Minibinder variants against Microbacterium 2-succinyl-6-hydroxy-2,4-cyclohexadiene-1-carboxylate synthase

Target sequence: MPSVPALLARSIPLAAAVSPTLAGDIAYRLFFTTSPRMRVSEADAPTHADARRGRLTVRSHEVVTYEWGTGPHTALLLHGWRGRASQFAPLVRELRSEGFRVIAFDAPAHGSSSGRSTDIRDWIDAAEQLQAEHGPFVVIVGHSFGALAALTAARSTVPVPAVAVIAGAAAPDAFLAQFATDLHLDAATTARLSERFRRRLHMDQSAVTARYDAVKRPLPADTALLVVHDRGDRRMPDHDSLRLHDAHGARSRLVRTEGQGHTRVLSADATLDAVIALTASPHVR

Starting minibinder: MKLTKKQIQLVLAFAVAVLVSTNDDDDLDDDKVLDVYDKVMEASKSEEKFKEYLKYLIKEFEKKQQ

Predicted complex (target, then binder):
Amino acid sequence: MPSVPALLARSIPLAAAVSPTLAGDIAYRLFFTTSPRMRVSEADAPTHADARRGRLTVRSHEVVTYEWGTGPHTALLLHGWRGRASQFAPLVRELRSEGFRVIAFDAPAHGSSSGRSTDIRDWIDAAEQLQAEHGPFVVIVGHSFGALAALTAARSTVPVPAVAVIAGAAAPDAFLAQFATDLHLDAATTARLSERFRRRLHMDQSAVTARYDAVKRPLPADTALLVVHDRGDRRMPDHDSLRLHDAHGARSRLVRTEGQGHTRVLSADATLDAVIALTASPHVR
Amino acid sequence: MKLTKKQIQLVLAFAVAVLVSTNDDDDLDDDKVLDVYDKVMEASKSEEKFKEYLKYLIKEFEKKQQ
Repeated sequence: MPSVPALLARSIPLAAAVSPTLAGDIAYRLFFTTSPRMRVSEADAPTHADARRGRLTVRSHEVVTYEWGTGPHTALLLHGWRGRASQFAPLVRELRSEGFRVIAFDAPAHGSSSGRSTDIRDWIDAAEQLQAEHGPFVVIVGHSFGALAALTAARSTVPVPAVAVIAGAAAPDAFLAQFATDLHLDAATTARLSERFRRRLHMDQSAVTARYDAVKRPLPADTALLVVHDRGDRRMPDHDSLRLHDAHGARSRLVRTEGQGHTRVLSADATLDAVIALTASPHVR
Repeated sequence: MKLTKKQIQLVLAFAVAVLVSTNDDDDLDDDKVLDVYDKVMEASKSEEKFKEYLKYLIKEFEKKQQ
């Protein structure tokens, strides 16, 4: 039995032979596919099991939240597309050892949360609700797609003195472009995908850029930024992270790892040390 | 007439395209895609079943055009 993502991906070239609209609609569905759900790894299971679990309602979906520690300073962790909160287990342990309270959640259609579909607005909505419940965060850490959510929230409704982005990108266009490259989409199919993406959000390109592009609309001047990216990341190449870092100047630190890839970068010592150092800076205090 | 592997793949791609085009984003789940896969594989077992399924797919696609 082939996987649903595989069925969709194999259908795109054949549909493109008939119509770029058909191919683009399949590409759009694949781009927003959250299946299969990530399982909790053996290495992450003890930390994951140790969390105090809570619940939120985001739109019509039950979102599972995870909390560790009881310290006065709270860190929020945002997982990426097809990821889950448990991937942060090594960082959770480091932050707990430094006395932080750590909060994460599984987005709709991910991990232990309900739903069949989601988009970036659900990450932001969950972050807003958690801020209302727990007070302001001292740092938001985002991985991959969660990095885009972290940047967007921090620039708008979830002000924070520090943001760390790991294996991420500055704007949705980078995720769309990489997806199109990976699937070898032709220009017409890509144009339809991008149109469907904008329609889902009820935005034209100008509005998408204003809301979601952290290069063209940077973090507030007093917000510190850490950018971590593995040089060998094949799922999200590092060039958009470099653009993000450059756009933030002296308030941004860039840490490049090697040999970790898109996911193991979350457990790399250089990543963990850099995030802890960010939390010790004058901005976070 | 027996279906080749490539013919089955083409019908599967068309069936997936019809499914995606006729459902809104919130209603389409993995089980619906897998159901289409199963229907194509079942239909591929006989020429009679295949003709019937292809007629169904064409009819569903035509509804979208209207």

All structures and outcomes below were predicted computationally, and none was tested by experiment.

Variant 1. Swapped into the template (the best design so far, initially the starting minibinder), valine 16 to isoleucine and valine 33 to isoleucine were predicted to boost binding. In binder helix 1, residue 16 moved from target Ser11 to Ile26. In helix 2, residue 33 kept target Val4 and exchanged Leu7 for Leu8 and Arg29. The longer side chains probably reached more nonpolar surface, though neither swap was tried alone. Both were carried forward.

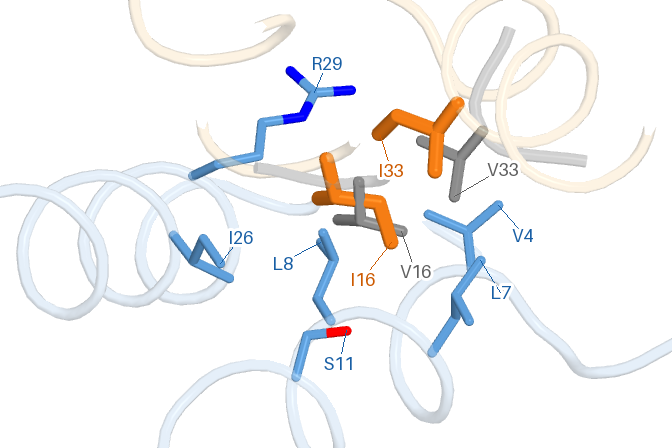
Valines 16 and 33 to isoleucine, with old side chains gray, new ones orange, and target Val4, Leu7, Leu8, Ser11, Ile26 and Arg29 blue. Dashes in these pictures mark polar contacts in a single prediction; a bond that most other predictions lack is treated as absent in the text.

Variant 2. Leucine 12 to tyrosine, compared with the template, was predicted to reduce affinity. The helix 1 leucine only grazed target Leu7, whereas the ring rested against it, and binder Asp25 gained a salt bridge to target Arg196. These added contacts did not explain the decline. Leucine stayed.

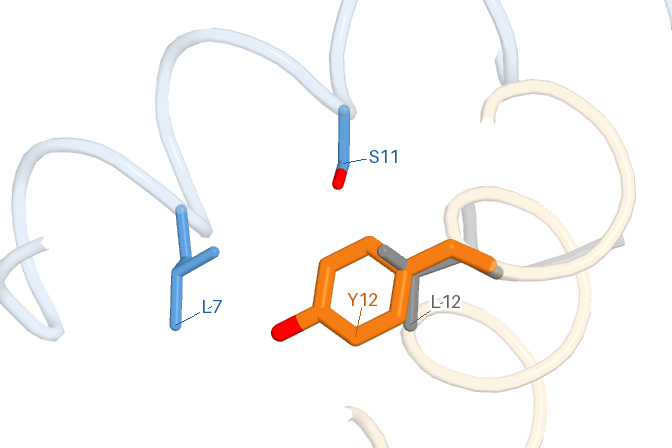
Leucine 12 to tyrosine, beside target Leu7 and Ser11.

Variant 3. The likely effect of alanine 13 to leucine and aspartate 29 to histidine was weaker predicted binding. Residue 13 traded target Leu14 for Arg10, and its helix 1 neighbours lost contacts with target Leu14, Leu22 and Ile26. In the binder's loop, His29 still touched target Arg116 but lacked aspartate's salt bridge. Either crowding or the lost charge could have been responsible, and neither swap was kept.

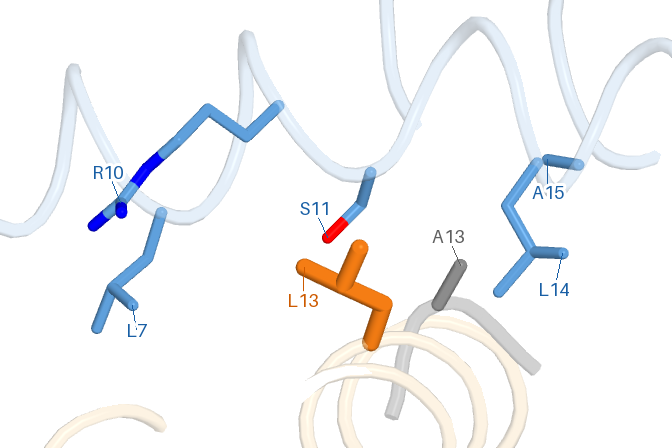
Alanine 13 to leucine, near target Arg10, Ser11 and Leu14.

Variant 4. Serine 21 to histidine and isoleucine 33 to tryptophan produced far looser modelled binding than the template. The helix 1 serine had hydrogen-bonded to target Asp25, while the isoleucine had sat among target Val4, Leu8 and Arg29. The variant could not be placed reliably on the target, so overcrowding remained only a guess. The template was unchanged.

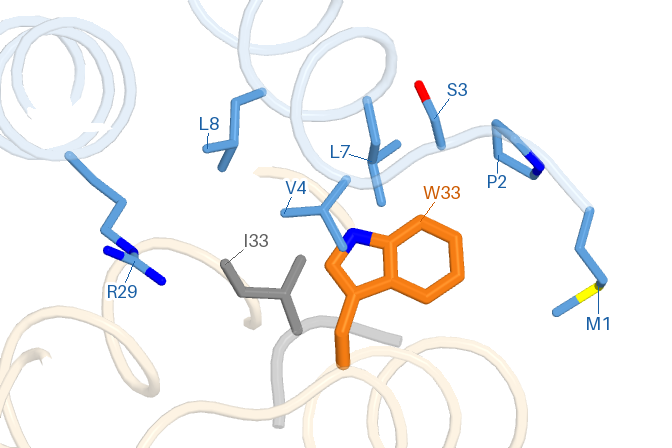
Isoleucine 33 to tryptophan, with target Val4, Leu7, Leu8 and Arg29.

Variant 5. Introduced into the template, isoleucine 16 to histidine and aspartate 25 to glutamate were predicted to impair binding severely. Residue 16 left target Ile26 for Leu7. The loop glutamate lost aspartate's hydrogen bond to target Tyr28 and paired with Arg196 instead of Arg200. A polar ring may have suited the greasy patch poorly, but the loop swap could also have mattered. Both were dropped.

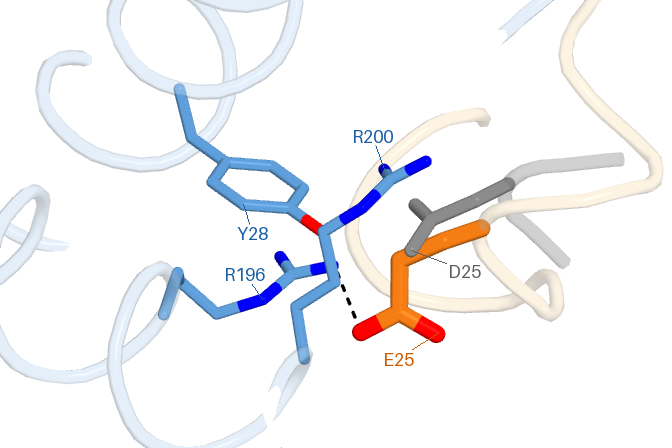
Aspartate 25 to glutamate, near target Tyr28, Arg196 and Arg200.

Variant 6. Phenylalanine 14 to isoleucine with tyrosine 37 to isoleucine was predicted to roughly preserve the template's affinity. Residue 14 in helix 1 switched from target Leu22 to Val18, while residue 37 in helix 2 kept target Pro2 and Leu7 but lost Met1. Binder Ile16 and Leu28 also lost packing. Staying hydrophobic may have been enough to compensate. The template kept both rings.

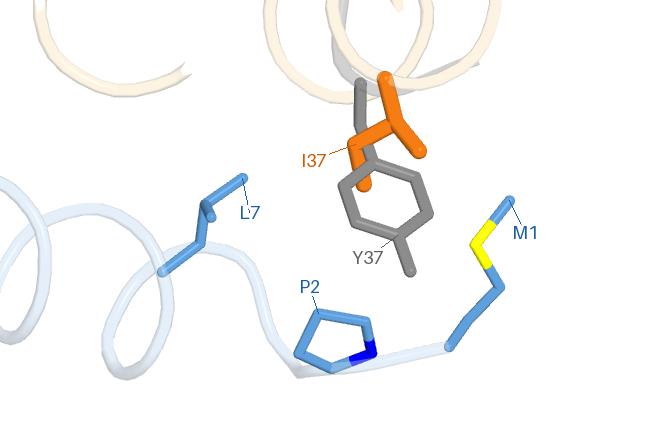
Tyrosine 37 to isoleucine, beside target Met1, Pro2 and Leu7.

Variant 7. The expected effect of leucine 12 to tryptophan and leucine 28 to tryptophan was much weaker binding. Binder Trp12 lay against target Leu7 and hydrogen-bonded to Ser11, and loop residue 28 stayed on target Arg29. However, binder Leu10, Ala13 and Phe14 lost target Leu14, Ser11 and Leu22, respectively, suggesting that the bulk disturbed the seating of helix 1. Neither swap was retained.

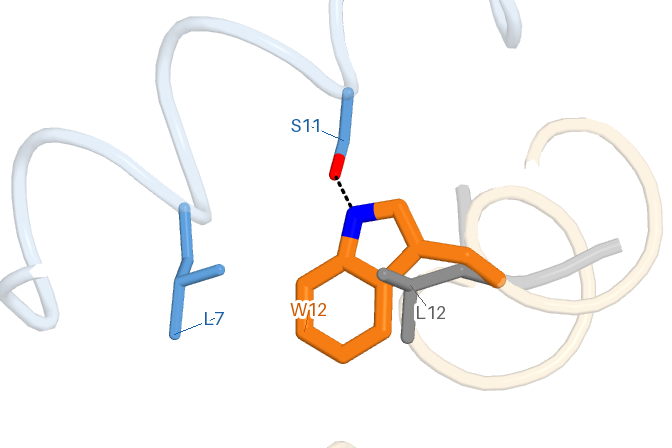
Leucine 12 to tryptophan, with target Leu7 and Ser11.

Variant 8. Alanine 17 to valine and leucine 28 to glutamate gave far looser computed binding than the template. Residue 17 in helix 1 left target Leu22 and Ile26 for Ala15, and binder Leu10, Phe14 and Ile16 lost hydrophobic contacts. Binder Glu28 added a backbone hydrogen bond to target Arg29. The branched valine perhaps fitted poorly between the helices, although its effect was not isolated. The template stood.

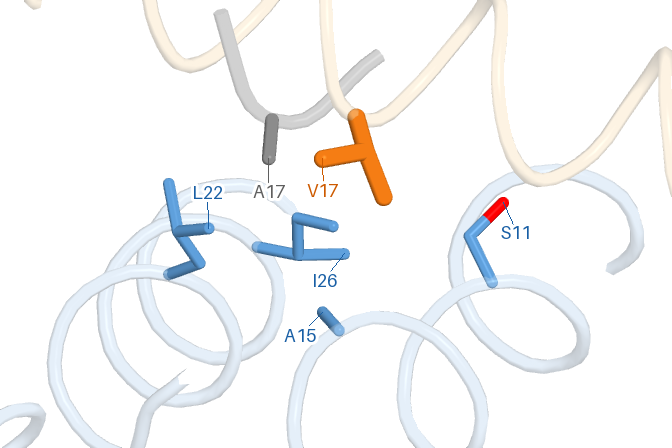
Alanine 17 to valine, among target Ser11, Ala15, Leu22 and Ile26.

Variant 9. Swapped into the template, alanine 17 to glycine was predicted to boost binding greatly. Alanine had pressed on target Leu22 and Ile26, which glycine only brushed. Binder Phe14 now reached target Val18 and binder Val20 reached target Ile26, although binder Leu28 lost its packing against target Arg29. Glycine usually destabilizes helices, but removing the methyl group probably let this one settle closer. This variant became the template.

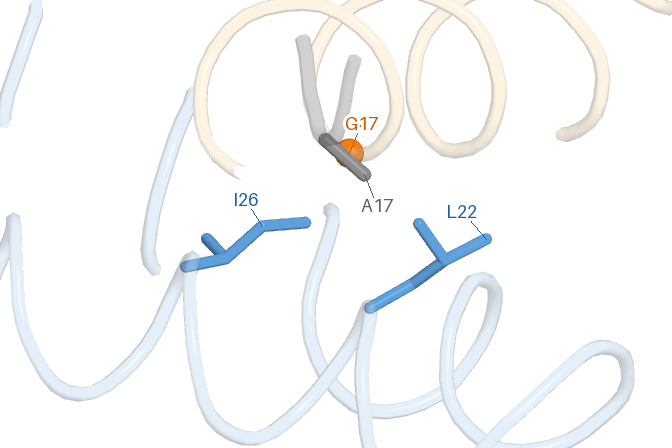
Alanine 17 to glycine, facing target Leu22 and Ile26.

Variant 10. Aspartate 38 to asparagine and lysine 64 to leucine, compared with the template, were predicted to enhance affinity. In helix 2, asparagine met target Met1, where aspartate had made no lasting contact. In helix 3, lysine had sat near target Arg192, whereas leucine lightly touched target Leu22. Binder Phe61 also gained target Val18. Relief of charge repulsion and extra packing may both have helped. Both swaps joined the template.

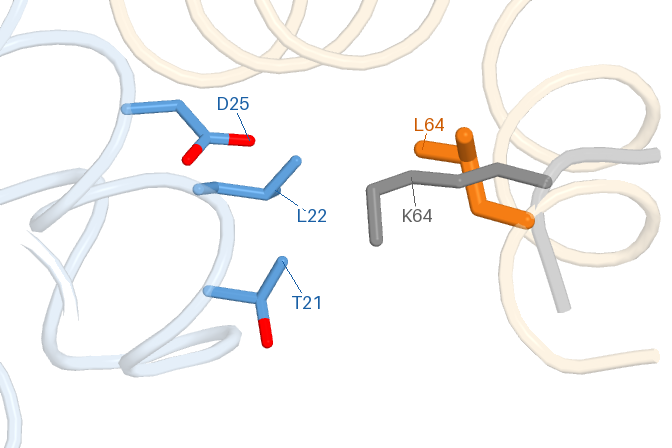
Lysine 64 to leucine, near target Thr21, Leu22 and Asp25.

Variant 11. The likely effect of glycine 17 to tyrosine was much weaker predicted binding. The ring lay on target Leu22 and Asp25, but binder Phe14 lost target Val18 and Leu22, and binder Val20 lost target Ile26. Tyrosine apparently propped the helices apart, outweighing new loop contacts with target Tyr28 and Arg200. Glycine stayed.

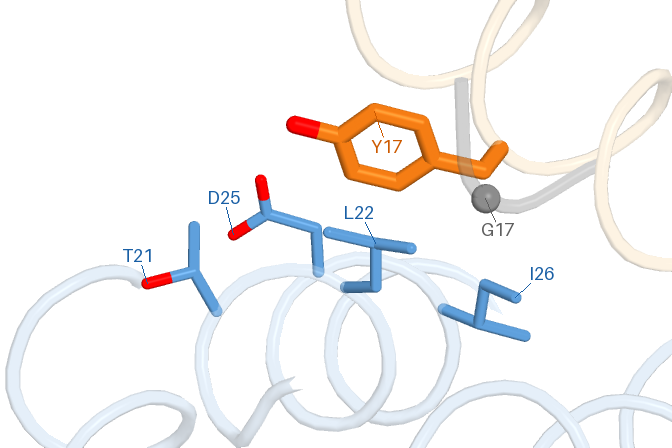
Glycine 17 to tyrosine, with target Thr21, Leu22, Asp25 and Ile26.

Variant 12. Alanine 13 to methionine and aspartate 26 to glutamate produced looser modelled binding than the template. Methionine added target Ala15 to alanine's contacts, but binder Phe14 and Phe61 lost target Val18. Loop residue 26 gave up its hydrogen bond to target Tyr28 for contacts with Ser117, Arg121 and Arg200, and approached the like-charged Asp119. Bulk or repulsion might have accounted for the loss. Neither swap was kept.

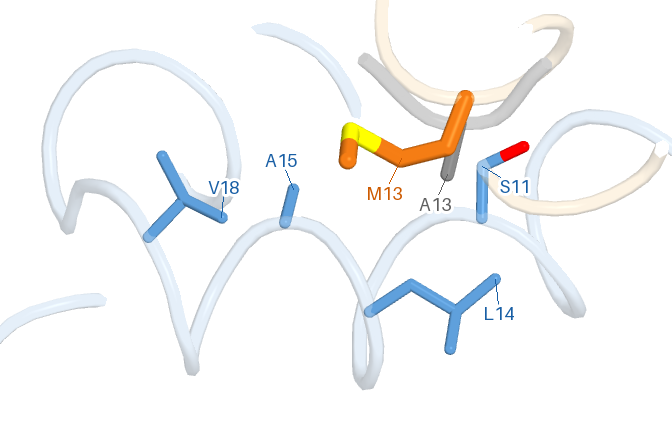
Alanine 13 to methionine, beside target Ser11, Leu14, Ala15 and Val18.

Variant 13. Placed in the template, isoleucine 16 to tyrosine and tyrosine 37 to valine were predicted to impair binding sharply. Residue 16 kept target Leu7 but lost Ile26, valine held none of tyrosine's contacts with target Met1, Pro2 and Leu7, and the binder shifted position. One side chain was plausibly too large and the other too short. Both were discarded.

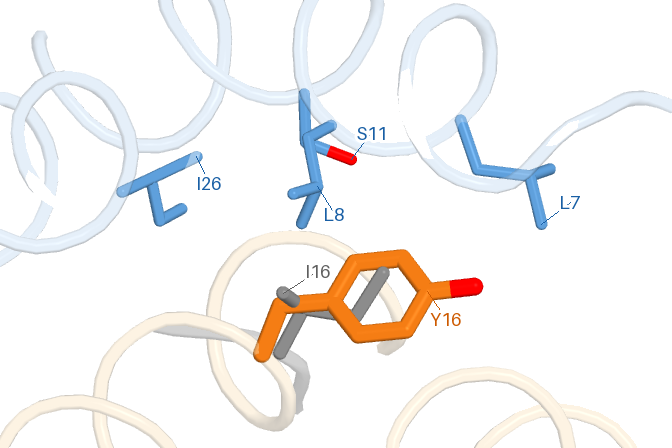
Isoleucine 16 to tyrosine, among target Leu7, Leu8, Ser11 and Ile26.

Variant 14. Isoleucine 16 to valine and glycine 17 to alanine, compared with the template, were predicted to reduce affinity greatly. Valine retained target Leu7 and Ile26. Alanine again pressed on target Leu22 and Ile26, while binder Phe14, Val20 and Phe61 lost target Val18, Ile26 and Ser19, respectively. This largely mirrored variant 9, pointing to alanine's methyl group as the main cause. The template was unchanged.

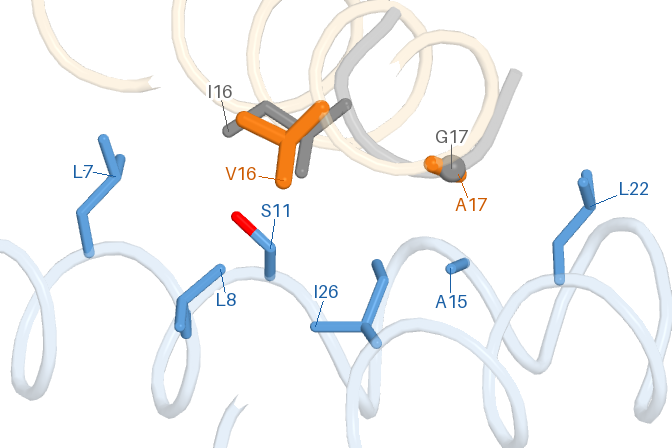
Isoleucine 16 to valine and glycine 17 to alanine, with target Leu7, Ser11, Leu22 and Ile26.

The best design overall was variant 10, which carried Ile16, Gly17, Ile33, Asn38 and Leu64 and was predicted to bind far better than the start.

Final sequence: MKLTKKQIQLVLAFAIGVLVSTNDDDDLDDDKILDVYNKVMEASKSEEKFKEYLKYLIKEFEKLQQ

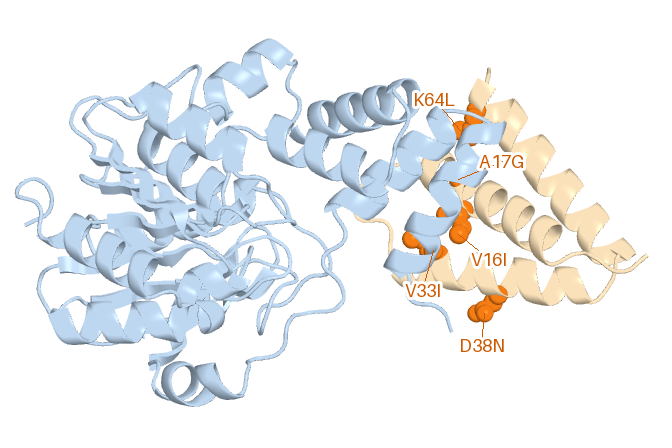
The final complex, with the target pale blue, the binder pale orange and side chains that differ from the start as orange spheres.

The predictions favored a helix 1 lying close against the target's hydrophobic Leu7, Leu14, Val18, Leu22 and Ile26. The clearest preference was for glycine at binder position 17, surrounded by nonpolar Leu10, Ala13, Phe14, Ile16 and Val20. Sizeable hydrophobic side chains at binder positions 33, 34 and 37 covered the target's N-terminal stretch, and binder Phe61 added packing around target Val18 and Leu22. Neutral residues at binder positions 38 and 64 were favored as a pair. Binder Ser21 and Asp26 supplied hydrogen bonds, while its Asp27, Asp29 and Asp30 paired with target Arg200, Arg116 and Arg29.

In the binder, the predictions disfavored larger residues at 17 and aromatic rings at 12. On the less certain evidence of paired swaps, they also argued against bulk at 13, rings at 16, tryptophan at 33, and lengthening or neutralizing the loop aspartates.